# Fitting a Nanobody to a Groove on the Tubulin Alpha Chain

The most distinctive residue of this site is a glutamate. It sits on a helix, among side chains that are mostly nonpolar, so a binder here has to satisfy a negative charge and cover a greasy surface at once. The target is the tubulin alpha chain from Protostomia, the protein that pairs with beta-tubulin to build microtubules. The binder is a nanobody, a single antibody domain that makes most of its contacts through three loops, CDR1 to CDR3. Structures and outcomes alike are computed: they reflect how good the modelled interface looks, and no experiment stands behind them.

Target sequence: MRECISVHIGQAGVQIGNACWELYCLEHGIQPDGQMPSDKTLGGGDDSFNTFFSETGAGKHVPRAVFVDLEPTVVDEVRTGTYRRLFHPEQLITGKEDAANNYARGHYTIGKELVDVVLDRVRKLADQCTGLQGFLIFHSFGGGTGSGFTSLLMERLSVDYGKKSKLEFSIYPAPQVTATVTSNT

Starting nanobody sequence: QVQLVESGGGSAQPGGSLRLSCAVSGSSSGAFSMGWFRQAPGKQRELVARIFIFGGFPNYADSVKGRFTISRDNGWNTVYLQSNSLKPEDSAVYYCNVIIISLRRISLEAYWGQGTQVTVSS

Predicted starting complex, target first:
């Protein structure tokens, strides 16, 4: 009754996600392929790992998470990294182009094409929960994928999951000193 | 800078109780978890209990389930361990642990207290 779905959005959200899921795996003895040798109980237990992981019939522990970015570079690192077998491929969602750090493009144009895919995957994760507590949202502060897409997703989650808690971690990458201030004209 | 100060350790009789506290200062938003670990002589440091800022079940070591309770204040400045029905096997140095989401480095960073001794005599 305490499951939590994590959504990792954009470069910083995905980078934090990599660290979080490594920690969860180490804490609970879950291997990079999702196997947990100490787990004698399939699903439904009261152990804290069920907050973050679902179990397949073959004993694989799958993160209750979605990784999403408007362009593929950072998410491709998850697809090829140490934990590539931990996630179902459908949990790793990418678009084809960046919103160019523009809120309106992330919110109204490019983001619309991707948000429905993300919401469908979130619904599949939520359907596996017996008592979904709510959502953790990790995203970059600023522009396209970080703020614009996140605003759109948060609106849609509020419509679909109304009373569920949403806890947002807004990650501030170091501000770019704009060489554009000195070179754009 | 993040600083952790444990208190509440000491001696107890078997079946007794102690309440450990850890005051956290210098932290900003971005906390990920707070918890307690312990280390007895000749043993590796082991998790006792952990609570995540976003809720869910606390994670307890099997050896303390039903006897120990982790909690925190509303401001996430203090984490507590209520340790009941103490046994000689619970004797160890208890360490407070906090994991912070570092917004500048875009990483998880662990901080540890200096430890507080708990001794349960027979």
């Amino acid at each position: 009754m305490r499951e939590c779905i994590s959504v990792h959005i954009g470069q910083a959200g995905v980078q934090i996600g990599n660290a979080c899921w490594e920690l969860y795996c180490l804490e609970h003895g879950i291997q990079p392929d999702g196997q947990m040798p100490s787990d004698k109980t399939l699903g439904g237990g009261d152990d804290s790992f069920n907050t973050f992981f679902s179990e397949t019939g073959a004993g694989k522990h799958v993160p209750r998470a979605v990784f999403v970015d408007l362009e593929p570079t950072v998410v491709d690192e998850v697809r090829t990294g140490t934990y590539r077998r931990l996630f179902h491929p459908e949990q790793l969602i990418t678009g084809k182009e960046d919103a160019a750090n523009n809120y309106a493009r992330g919110h109204y144009t490019i983001g619309k094409e991707l948000v429905d895919v993300v919401l469908d995957r979130v619904r599949k994760l939520a359907d596996q929960c017996t008592g979904l507590q709510g959502f953790l949202i990790f995203h970059s502060f600023g522009g396209g994928t970080g703020s614009g897409f996140t605003s759109l997703l948060m609106e849609r989650l509020s419509v679909d999951y109304g009373k569920k808690s949403k806890l947002e971690f807004s990650i501030y990458p170091a501000p770019q000193v704009t060489a554009t201030v000195t070179s754009n004209t | 800078q993040v600083q952790l100060v444990e208190s509440g350790g000491g001696s107890a009789q078997p079946g007794g109780s102690l309440r450990l506290s850890c005051a956290v200062s210098g932290s900003s938003s971005g906390a990920f978890s707070m918890g307690w670990f312990r280390q007895a002589p000749g043993k590796q440091r082991e998790l006792v209990a952990r609570i995540f800022i976003f809720g869910g079940f606390p994670n307890y070591a099997d050896s303390v389930k039903g006897r120990f309770t982790i909690s925190r204040d509303n401001g996430w400045n203090t984490v507590y361990l209520q340790s009941n029905s103490l046994k000689p096997e619970d004797s160890a140095v208890y360490y407070c642990n906090v994991i912070i989401i570092s917004l500048r480095r875009i990483s998880l960073e662990a901080y540890w207290g200096q430890g507080t001794q708990v001794t349960v005599s027979s």

Residues are numbered sequentially along each chain shown, so the nanobody numbers may differ from antibody schemes. The glutamate is target Glu27. In the starting model, the binder's Arg50, in CDR2, forms a salt bridge with it, and the binder's Asn59 hydrogen-bonds to it. Around this polar spot the contacts are largely nonpolar. Phe32 of CDR1 packs on target Cys20, Leu23 and Tyr24; Phe54 of CDR2 reaches Cys4, Leu136 and Leu167; and CDR3 lays several aliphatic side chains along the target's helix and strands. Each trial below makes two replacements in the parent, the best design so far, and compares the result with it.

1. Trial 1 makes G55L in CDR2 and I106Y in CDR3. Gly55 only grazes target Gln133, while Ile106 packs on target Ala12, Ile16 and Ile171. Predicted affinity rises, and this design becomes the parent. Leu55 now packs on target Thr51 and Phe52. Tyr106 lies against Gln11, Ala12 and Gln15, and its backbone hydrogen-bonds with the backbone of Ile16. The whole pose also shifts, so the gain can't be assigned to either replacement, but a likely contribution is the new nonpolar side chain where glycine had none.

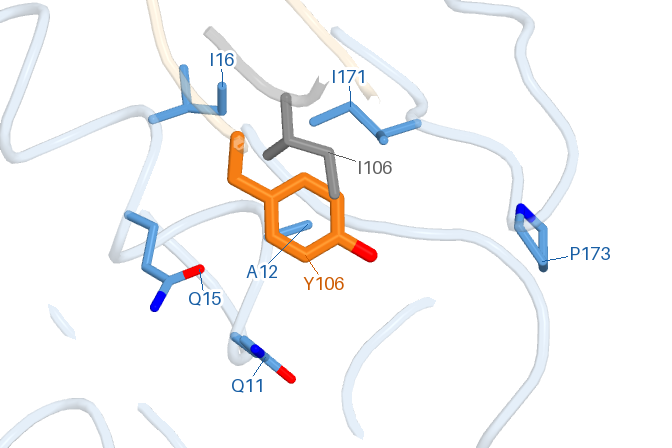
Close-up of I106Y, with the old side chain in gray, the new one in orange, and target residues including Gln11, Ala12, Gln15 and Ile16 in blue. In every panel, a dashed line is a polar contact in that particular model; the description keeps to bonds found in a majority of the models.

2. Trial 2 makes F57D in CDR2 and S107D in CDR3. In the parent, Phe57 packs on target Arg2 and Thr51, and Ser107 lightly touches Ile16 and Ala19. Predicted affinity holds about level, and the parent stays. Asp57 keeps only a slight contact with Arg2, and Asp107 touches the same two residues as lightly as serine did. The likely reading is that the packing of Phe57 matters little here, though two opposite effects could also cancel.

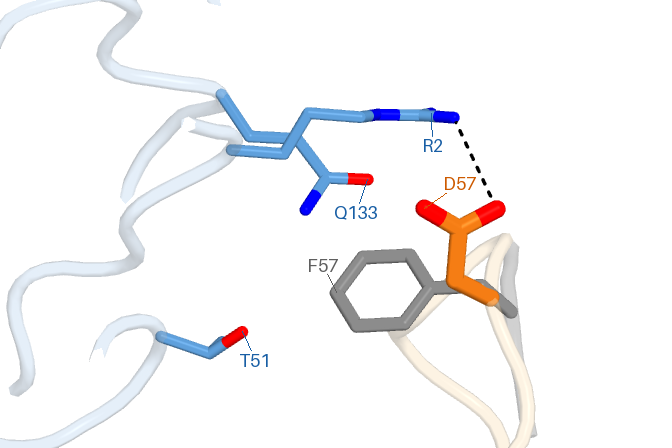
Close-up of F57D, with target residues Arg2, Thr51 and Gln133.

3. Trial 3 makes F54V in CDR2 and L103G in CDR3. Phe54 packs on target Phe52, Leu136, Leu167 and Phe169; Leu103 packs on Ile171, Pro175, Gln176 and Val177. Predicted affinity falls sharply, and the parent stays. Val54 loses Phe52 but keeps the other three, Gly103 is left with faint contacts, and the pose shifts. Both replacements remove nonpolar bulk from a nonpolar surface, which probably accounts for the drop, though their shares can't be separated.

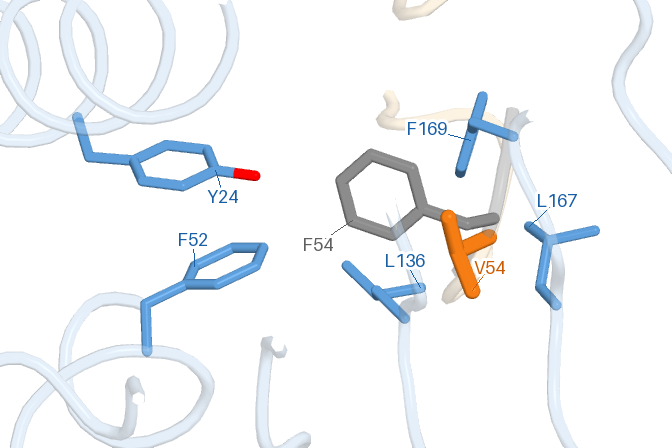
Close-up of F54V, with target residues Tyr24, Phe52, Leu136, Leu167 and Phe169.

4. Trial 4 makes F54W and L55Q, neighbors in CDR2. Phe54 has the four contacts just described, and Leu55 packs on target Thr51 and Phe52. Once more predicted affinity drops a long way, and the parent is kept. Trp54 gains Tyr24 but loses Leu167, while Gln55 holds on to Phe52 and loses Thr51. Asn59 also packs on Glu27, which does not rescue the design. One plausible cost is glutamine's polar group where a nonpolar side chain had been; the larger ring of tryptophan may also fit less well.

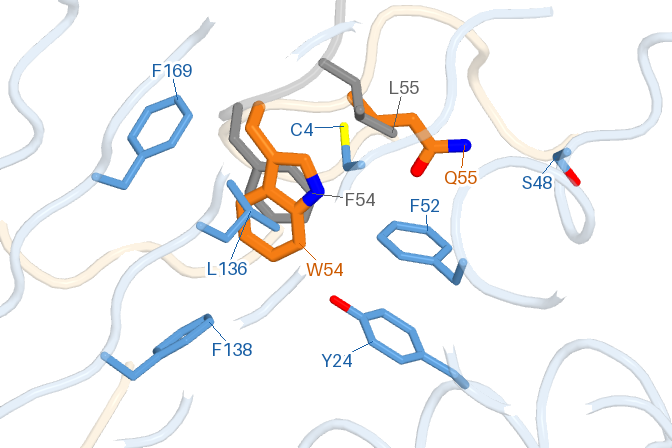
Close-up of F54W and L55Q, with target residues including Tyr24, Phe52, Leu136 and Phe169.

5. Trial 5 makes I99T and S102N, both in CDR3. Ile99 packs on target Leu23, and Ser102 has no steady contact with the target. Predicted affinity falls far below the parent's, so the parent remains. Thr99 has no steady contact, and neither does Asn102. Elsewhere, Leu47 no longer packs on Glu27, and Asn59 loses its hydrogen bonds to Glu27 and Ser48. Threonine is smaller and more polar than isoleucine, so it is probably a poorer partner for Leu23.

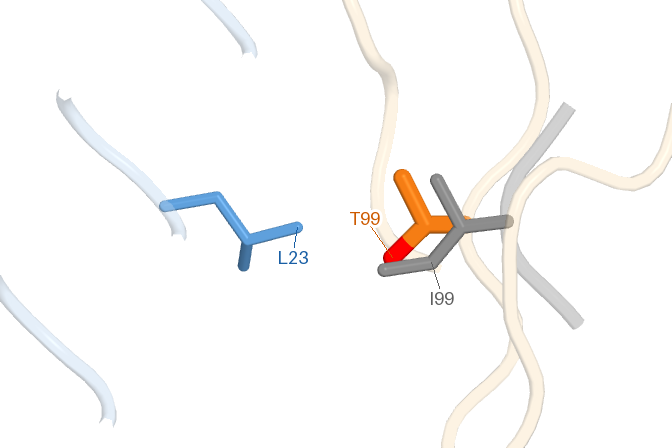
Close-up of I99T, with target residue Leu23.

6. Trial 6 makes L55Y in CDR2 and L108M in CDR3. Leu55 packs on target Thr51 and Phe52, and Leu108 on Ala19, Cys20 and Leu23. The result is a large fall in predicted affinity, and the parent carries on. The model does not settle on a trustworthy placement for this variant, so there are no new contacts to read and no sound way to say which replacement is responsible.

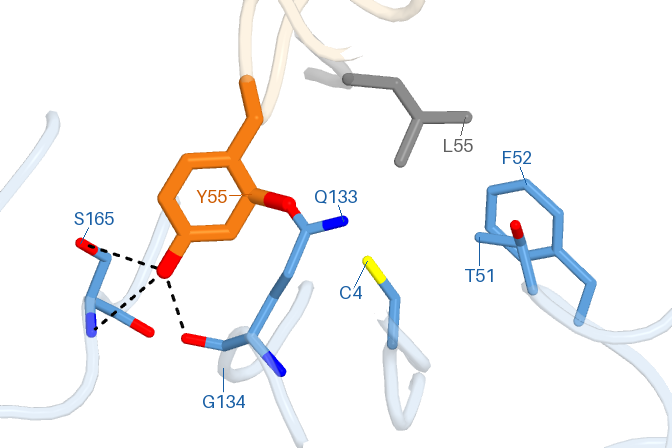
Close-up of L55Y, with target residues including Thr51, Phe52 and Gln133.

7. Trial 7 makes F57G in CDR2 and L103V in CDR3. Phe57 packs on target Arg2 and Thr51; Leu103 packs on Ile171, Pro175, Gln176 and Val177. Predicted affinity is essentially unchanged, and the parent stays. Gly57 only brushes Thr51, and Val103 keeps Ile171 alone. Meanwhile Leu55 leaves Thr51 and Phe52 to pack on Gln133 and Ser165, and its backbone hydrogen-bonds to Gln133. Those new contacts may make up for the lost ones.

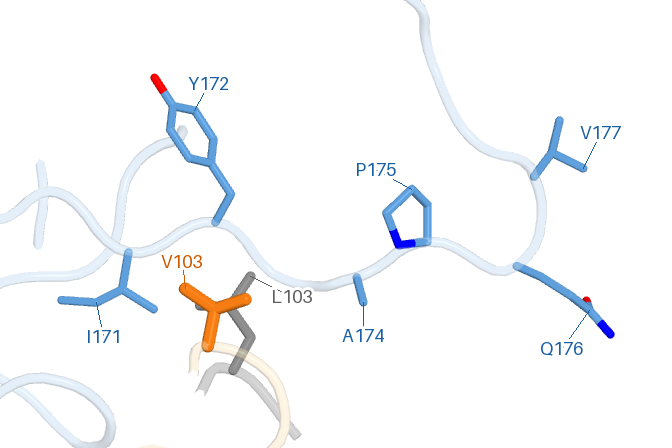
Close-up of L103V in the trial with F57G, with target residues including Ile171, Pro175, Gln176 and Val177.

8. Trial 8 makes F52Y in CDR2 and, again, L103V in CDR3. The binder's Phe52 packs on target Tyr24 and on the target's own Phe52, and Leu103 has the same four contacts as before. Predicted affinity rises, and this design is the new parent. Tyr52 keeps both aromatic neighbors and adds a hydrogen bond to Glu27, while Val103 again packs on Ile171 alone. The added hydroxyl is the likeliest source of the gain, since it gives the glutamate a polar partner at no cost in packing, but neither replacement is tested alone.

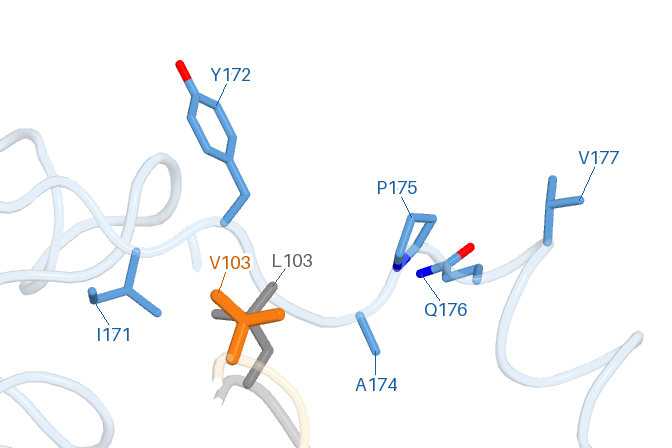
Close-up of L103V in the trial with F52Y, with target residues including Ile171, Pro175, Gln176 and Val177.

9. Trial 9 makes F32L in CDR1 and F57S in CDR2. Phe32 packs on target Cys20, Leu23, Tyr24 and Phe138, and Phe57 now packs on Arg2. Predicted affinity falls, though not drastically, and the parent stays. Leu32 makes only slight contacts with Cys20, Tyr24 and Phe169, and Ser57 merely grazes Arg2. Ile99 also loses Leu23, while Phe54 trades its packing on Phe169 for a backbone hydrogen bond to Gln133. Leucine lacks the aromatic ring that phenylalanine offers this patch, a probable part of the loss.

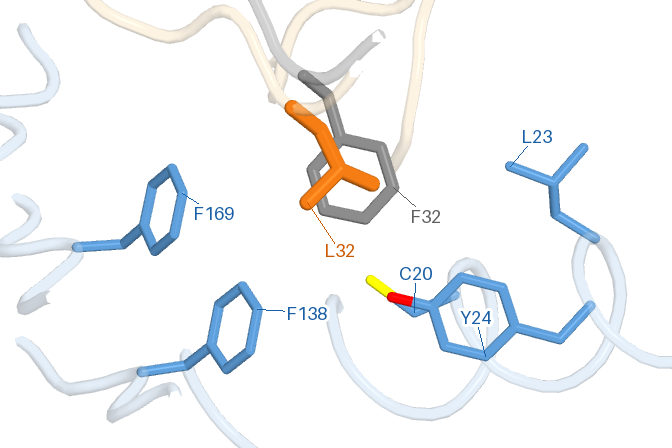
Close-up of F32L in the trial with F57S, with target residues Cys20, Leu23, Tyr24, Phe138 and Phe169.

10. Trial 10 pairs F32L with A110K in CDR3. Phe32 has the packing just described, and Ala110 has no steady contact. Predicted affinity falls by a similar, moderate step, leaving the parent in place. Leu32 again touches its neighbors only lightly, and Lys110 just reaches Leu23. Around Glu27, the packing of Leu47 and the hydrogen bond of Asn59 both disappear. The weaker cover from Leu32 is a likely cause, as it recurs with a different partner, but lysine's charge near a leucine may add to it.

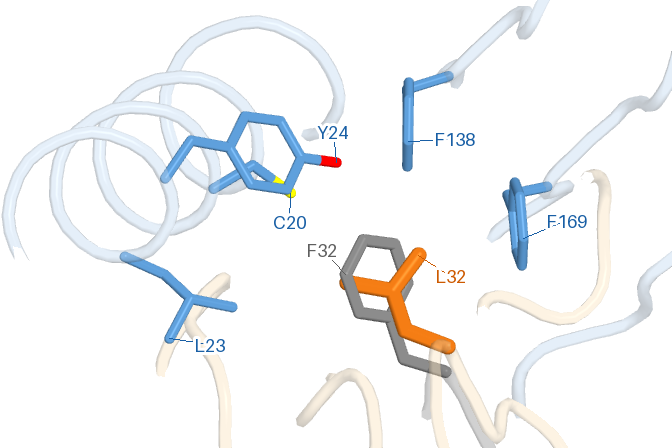
Close-up of F32L in the trial with A110K, with target residues Cys20, Leu23, Tyr24, Phe138 and Phe169.

11. Trial 11 makes F54I in CDR2 and S107R in CDR3. Phe54 packs on target Phe52, Leu136, Leu167 and Phe169; Ser107 lightly touches Ile16 and Ala19. Predicted affinity falls steeply, and the parent stays. Ile54 keeps the two leucines but loses both phenylalanines, and Arg107 touches only what serine did. Phe32 also loses Phe138, and the backbone hydrogen bond between Tyr106 and Ile16 is gone. The missing aromatic ring at position 54 is a reasonable suspect, though arginine's bulk and charge can't be ruled out.

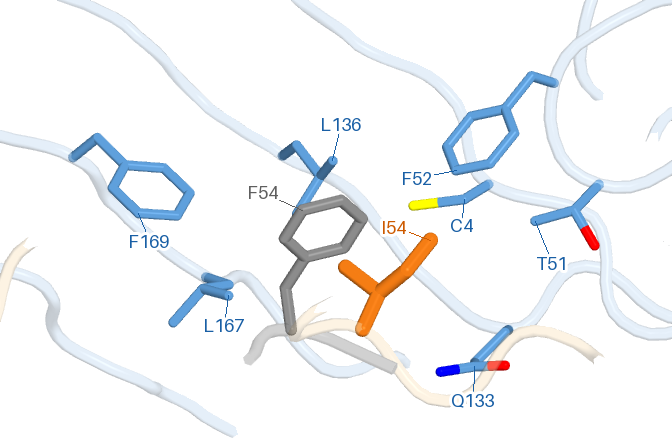
Close-up of F54I, with target residues including Phe52, Leu136, Leu167 and Phe169.

12. Trial 12 makes F54Y in CDR2 and Y106F in CDR3, one gaining a hydroxyl and the other losing one. Phe54 has its usual four neighbors, and Tyr106 packs on target Gln11, Ala12, Gln15 and Ile171, with its backbone bonded to that of Ile16. The predicted affinity falls heavily, so the parent stays. Yet Tyr54 keeps all four neighbors and adds a hydrogen bond to Tyr24, and Phe106 keeps every contact of Tyr106. Leu47 and Asn59 do lose their contacts with Glu27, but the contacts listed don't clearly explain so large a drop.

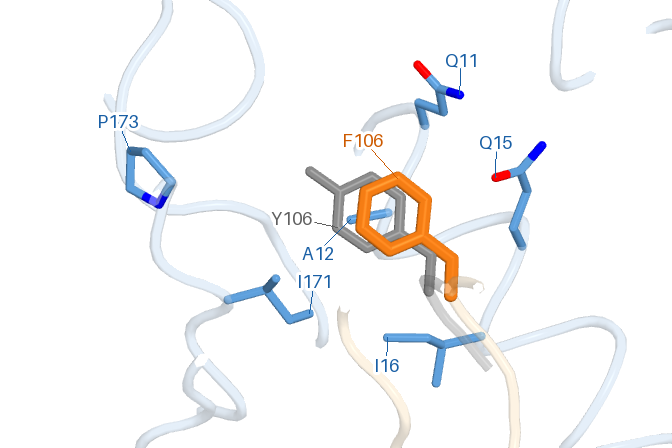
Close-up of Y106F, with target residues including Gln11, Ala12, Gln15, Ile16 and Ile171.

13. Trial 13 makes R50V and F57S, both in CDR2. Arg50 forms the salt bridge with target Glu27, and Phe57 packs on Arg2. Predicted affinity falls, by a plain rather than a drastic margin, and the parent is retained. Val50 only brushes Glu27, Ser57 has no steady contact, and the hydrogen bond from Asn59 to Glu27 is lost as well. Valine carries no charge to pair with the glutamate, which probably explains much of the fall.

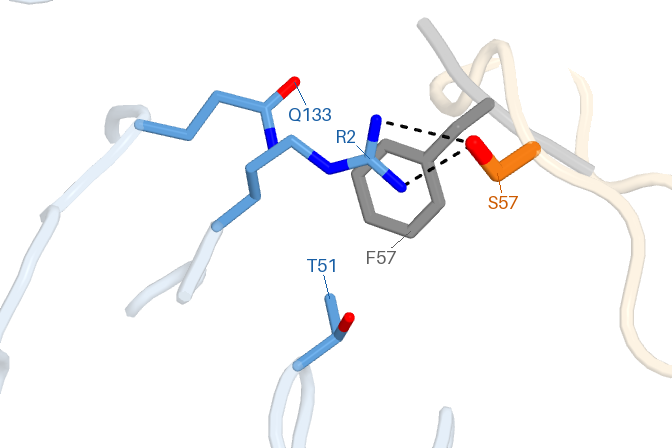
Close-up of F57S, with target residues Arg2, Thr51 and Gln133.

14. Trial 14 makes Y106Q and S107A, side by side in CDR3. Tyr106 has the packing and backbone bond described above, and Ser107 touches Ile16 and Ala19 lightly. Predicted affinity falls a long way, and the parent stays. Gln106 packs on Gln15 alone and the backbone bond to Ile16 is lost, while Ala107 keeps the same light touch. Leu47 and Asn59 also let go of Glu27. Losing the broad aromatic ring of tyrosine is the likely main cost.

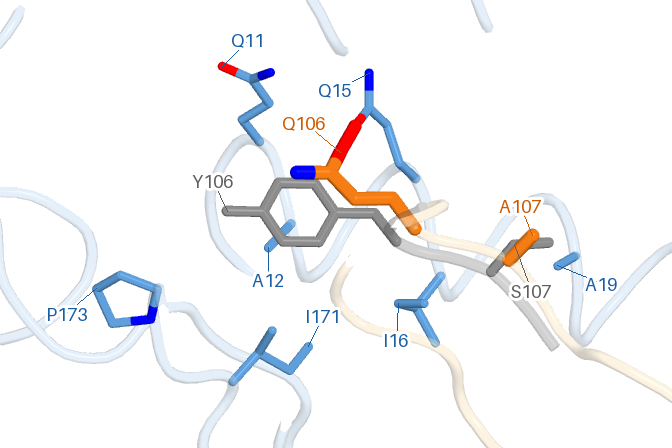
Close-up of Y106Q and S107A, with target residues including Gln11, Ala12, Gln15, Ile16 and Ala19.

15. Trial 15 makes L55H and N59G, both in CDR2. Leu55 packs on target Thr51 and Phe52; Asn59 hydrogen-bonds to Glu27 and Ser48. Predicted affinity falls, and the parent stands. His55 makes only slight contacts with Cys4 and Thr51, and Gly59 scarcely meets Ser48. Tyr52 also loses its hydrogen bond to Glu27, and Phe32 its packing on Leu23. Glycine has no side chain with which to replace asparagine's hydrogen bonds, a likely part of the fall.

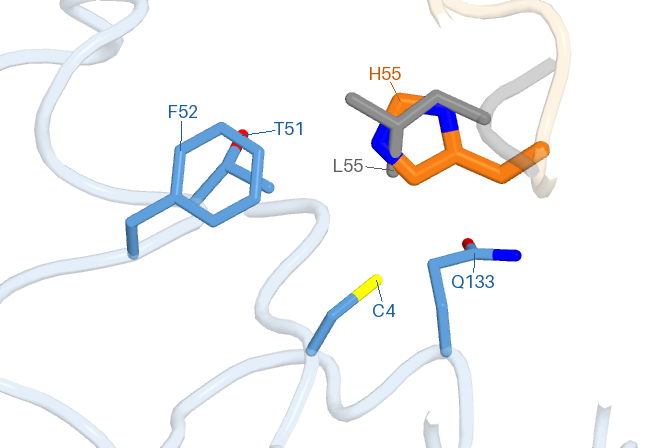
Close-up of L55H, with target residues Cys4, Thr51, Phe52 and Gln133.

The best design overall is therefore the one from trial 8, carrying G55L, I106Y, F52Y and L103V. Its predicted affinity is far above that of the starting nanobody, and its modelled interface is confident.

Final nanobody sequence: QVQLVESGGGSAQPGGSLRLSCAVSGSSSGAFSMGWFRQAPGKQRELVARIYIFLGFPNYADSVKGRFTISRDNGWNTVYLQSNSLKPEDSAVYYCNVIIISVRRYSLEAYWGQGTQVTVSS

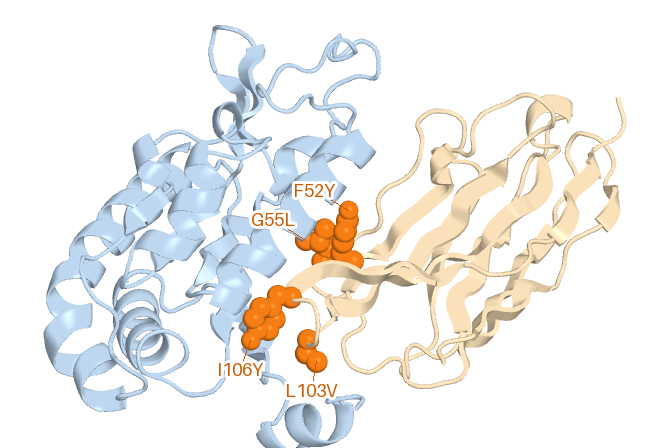
The whole final complex, with the target in pale blue, the binder in pale orange, and the side chains that differ from the start as orange spheres.

What does this target want from a binder? The predictions favor a polar cluster around Glu27: a positive charge at position 50, a tyrosine at 52 and an asparagine at 59. Beside it they favor nonpolar cover. Position 54 looks the most demanding, as valine, isoleucine, tryptophan and tyrosine all come with large falls, so phenylalanine is best left there, even though every one of those tests included a second replacement. Position 55 suits leucine better than glutamine, tyrosine or histidine, with the same caveat. Phenylalanine at 32 and isoleucine at 99 appear to earn their places against the helix that carries Leu23, and leucine at 108 packs there too, though its one test can't be read clearly. At 106, tyrosine is favored: glutamine gives up most of its contacts, while the case against phenylalanine is less clear.

Other positions leave more room. Position 57 accepts aspartate or glycine without a predicted loss, and the falls seen with serine there always came with a change at a more important residue. Valine serves at 103, whereas glycine appeared only in a design that fell sharply. What to avoid, then, is trimming or adding polarity to the side chains that cover the nonpolar surface, and leaving Glu27 without its charged and hydrogen-bonding partners.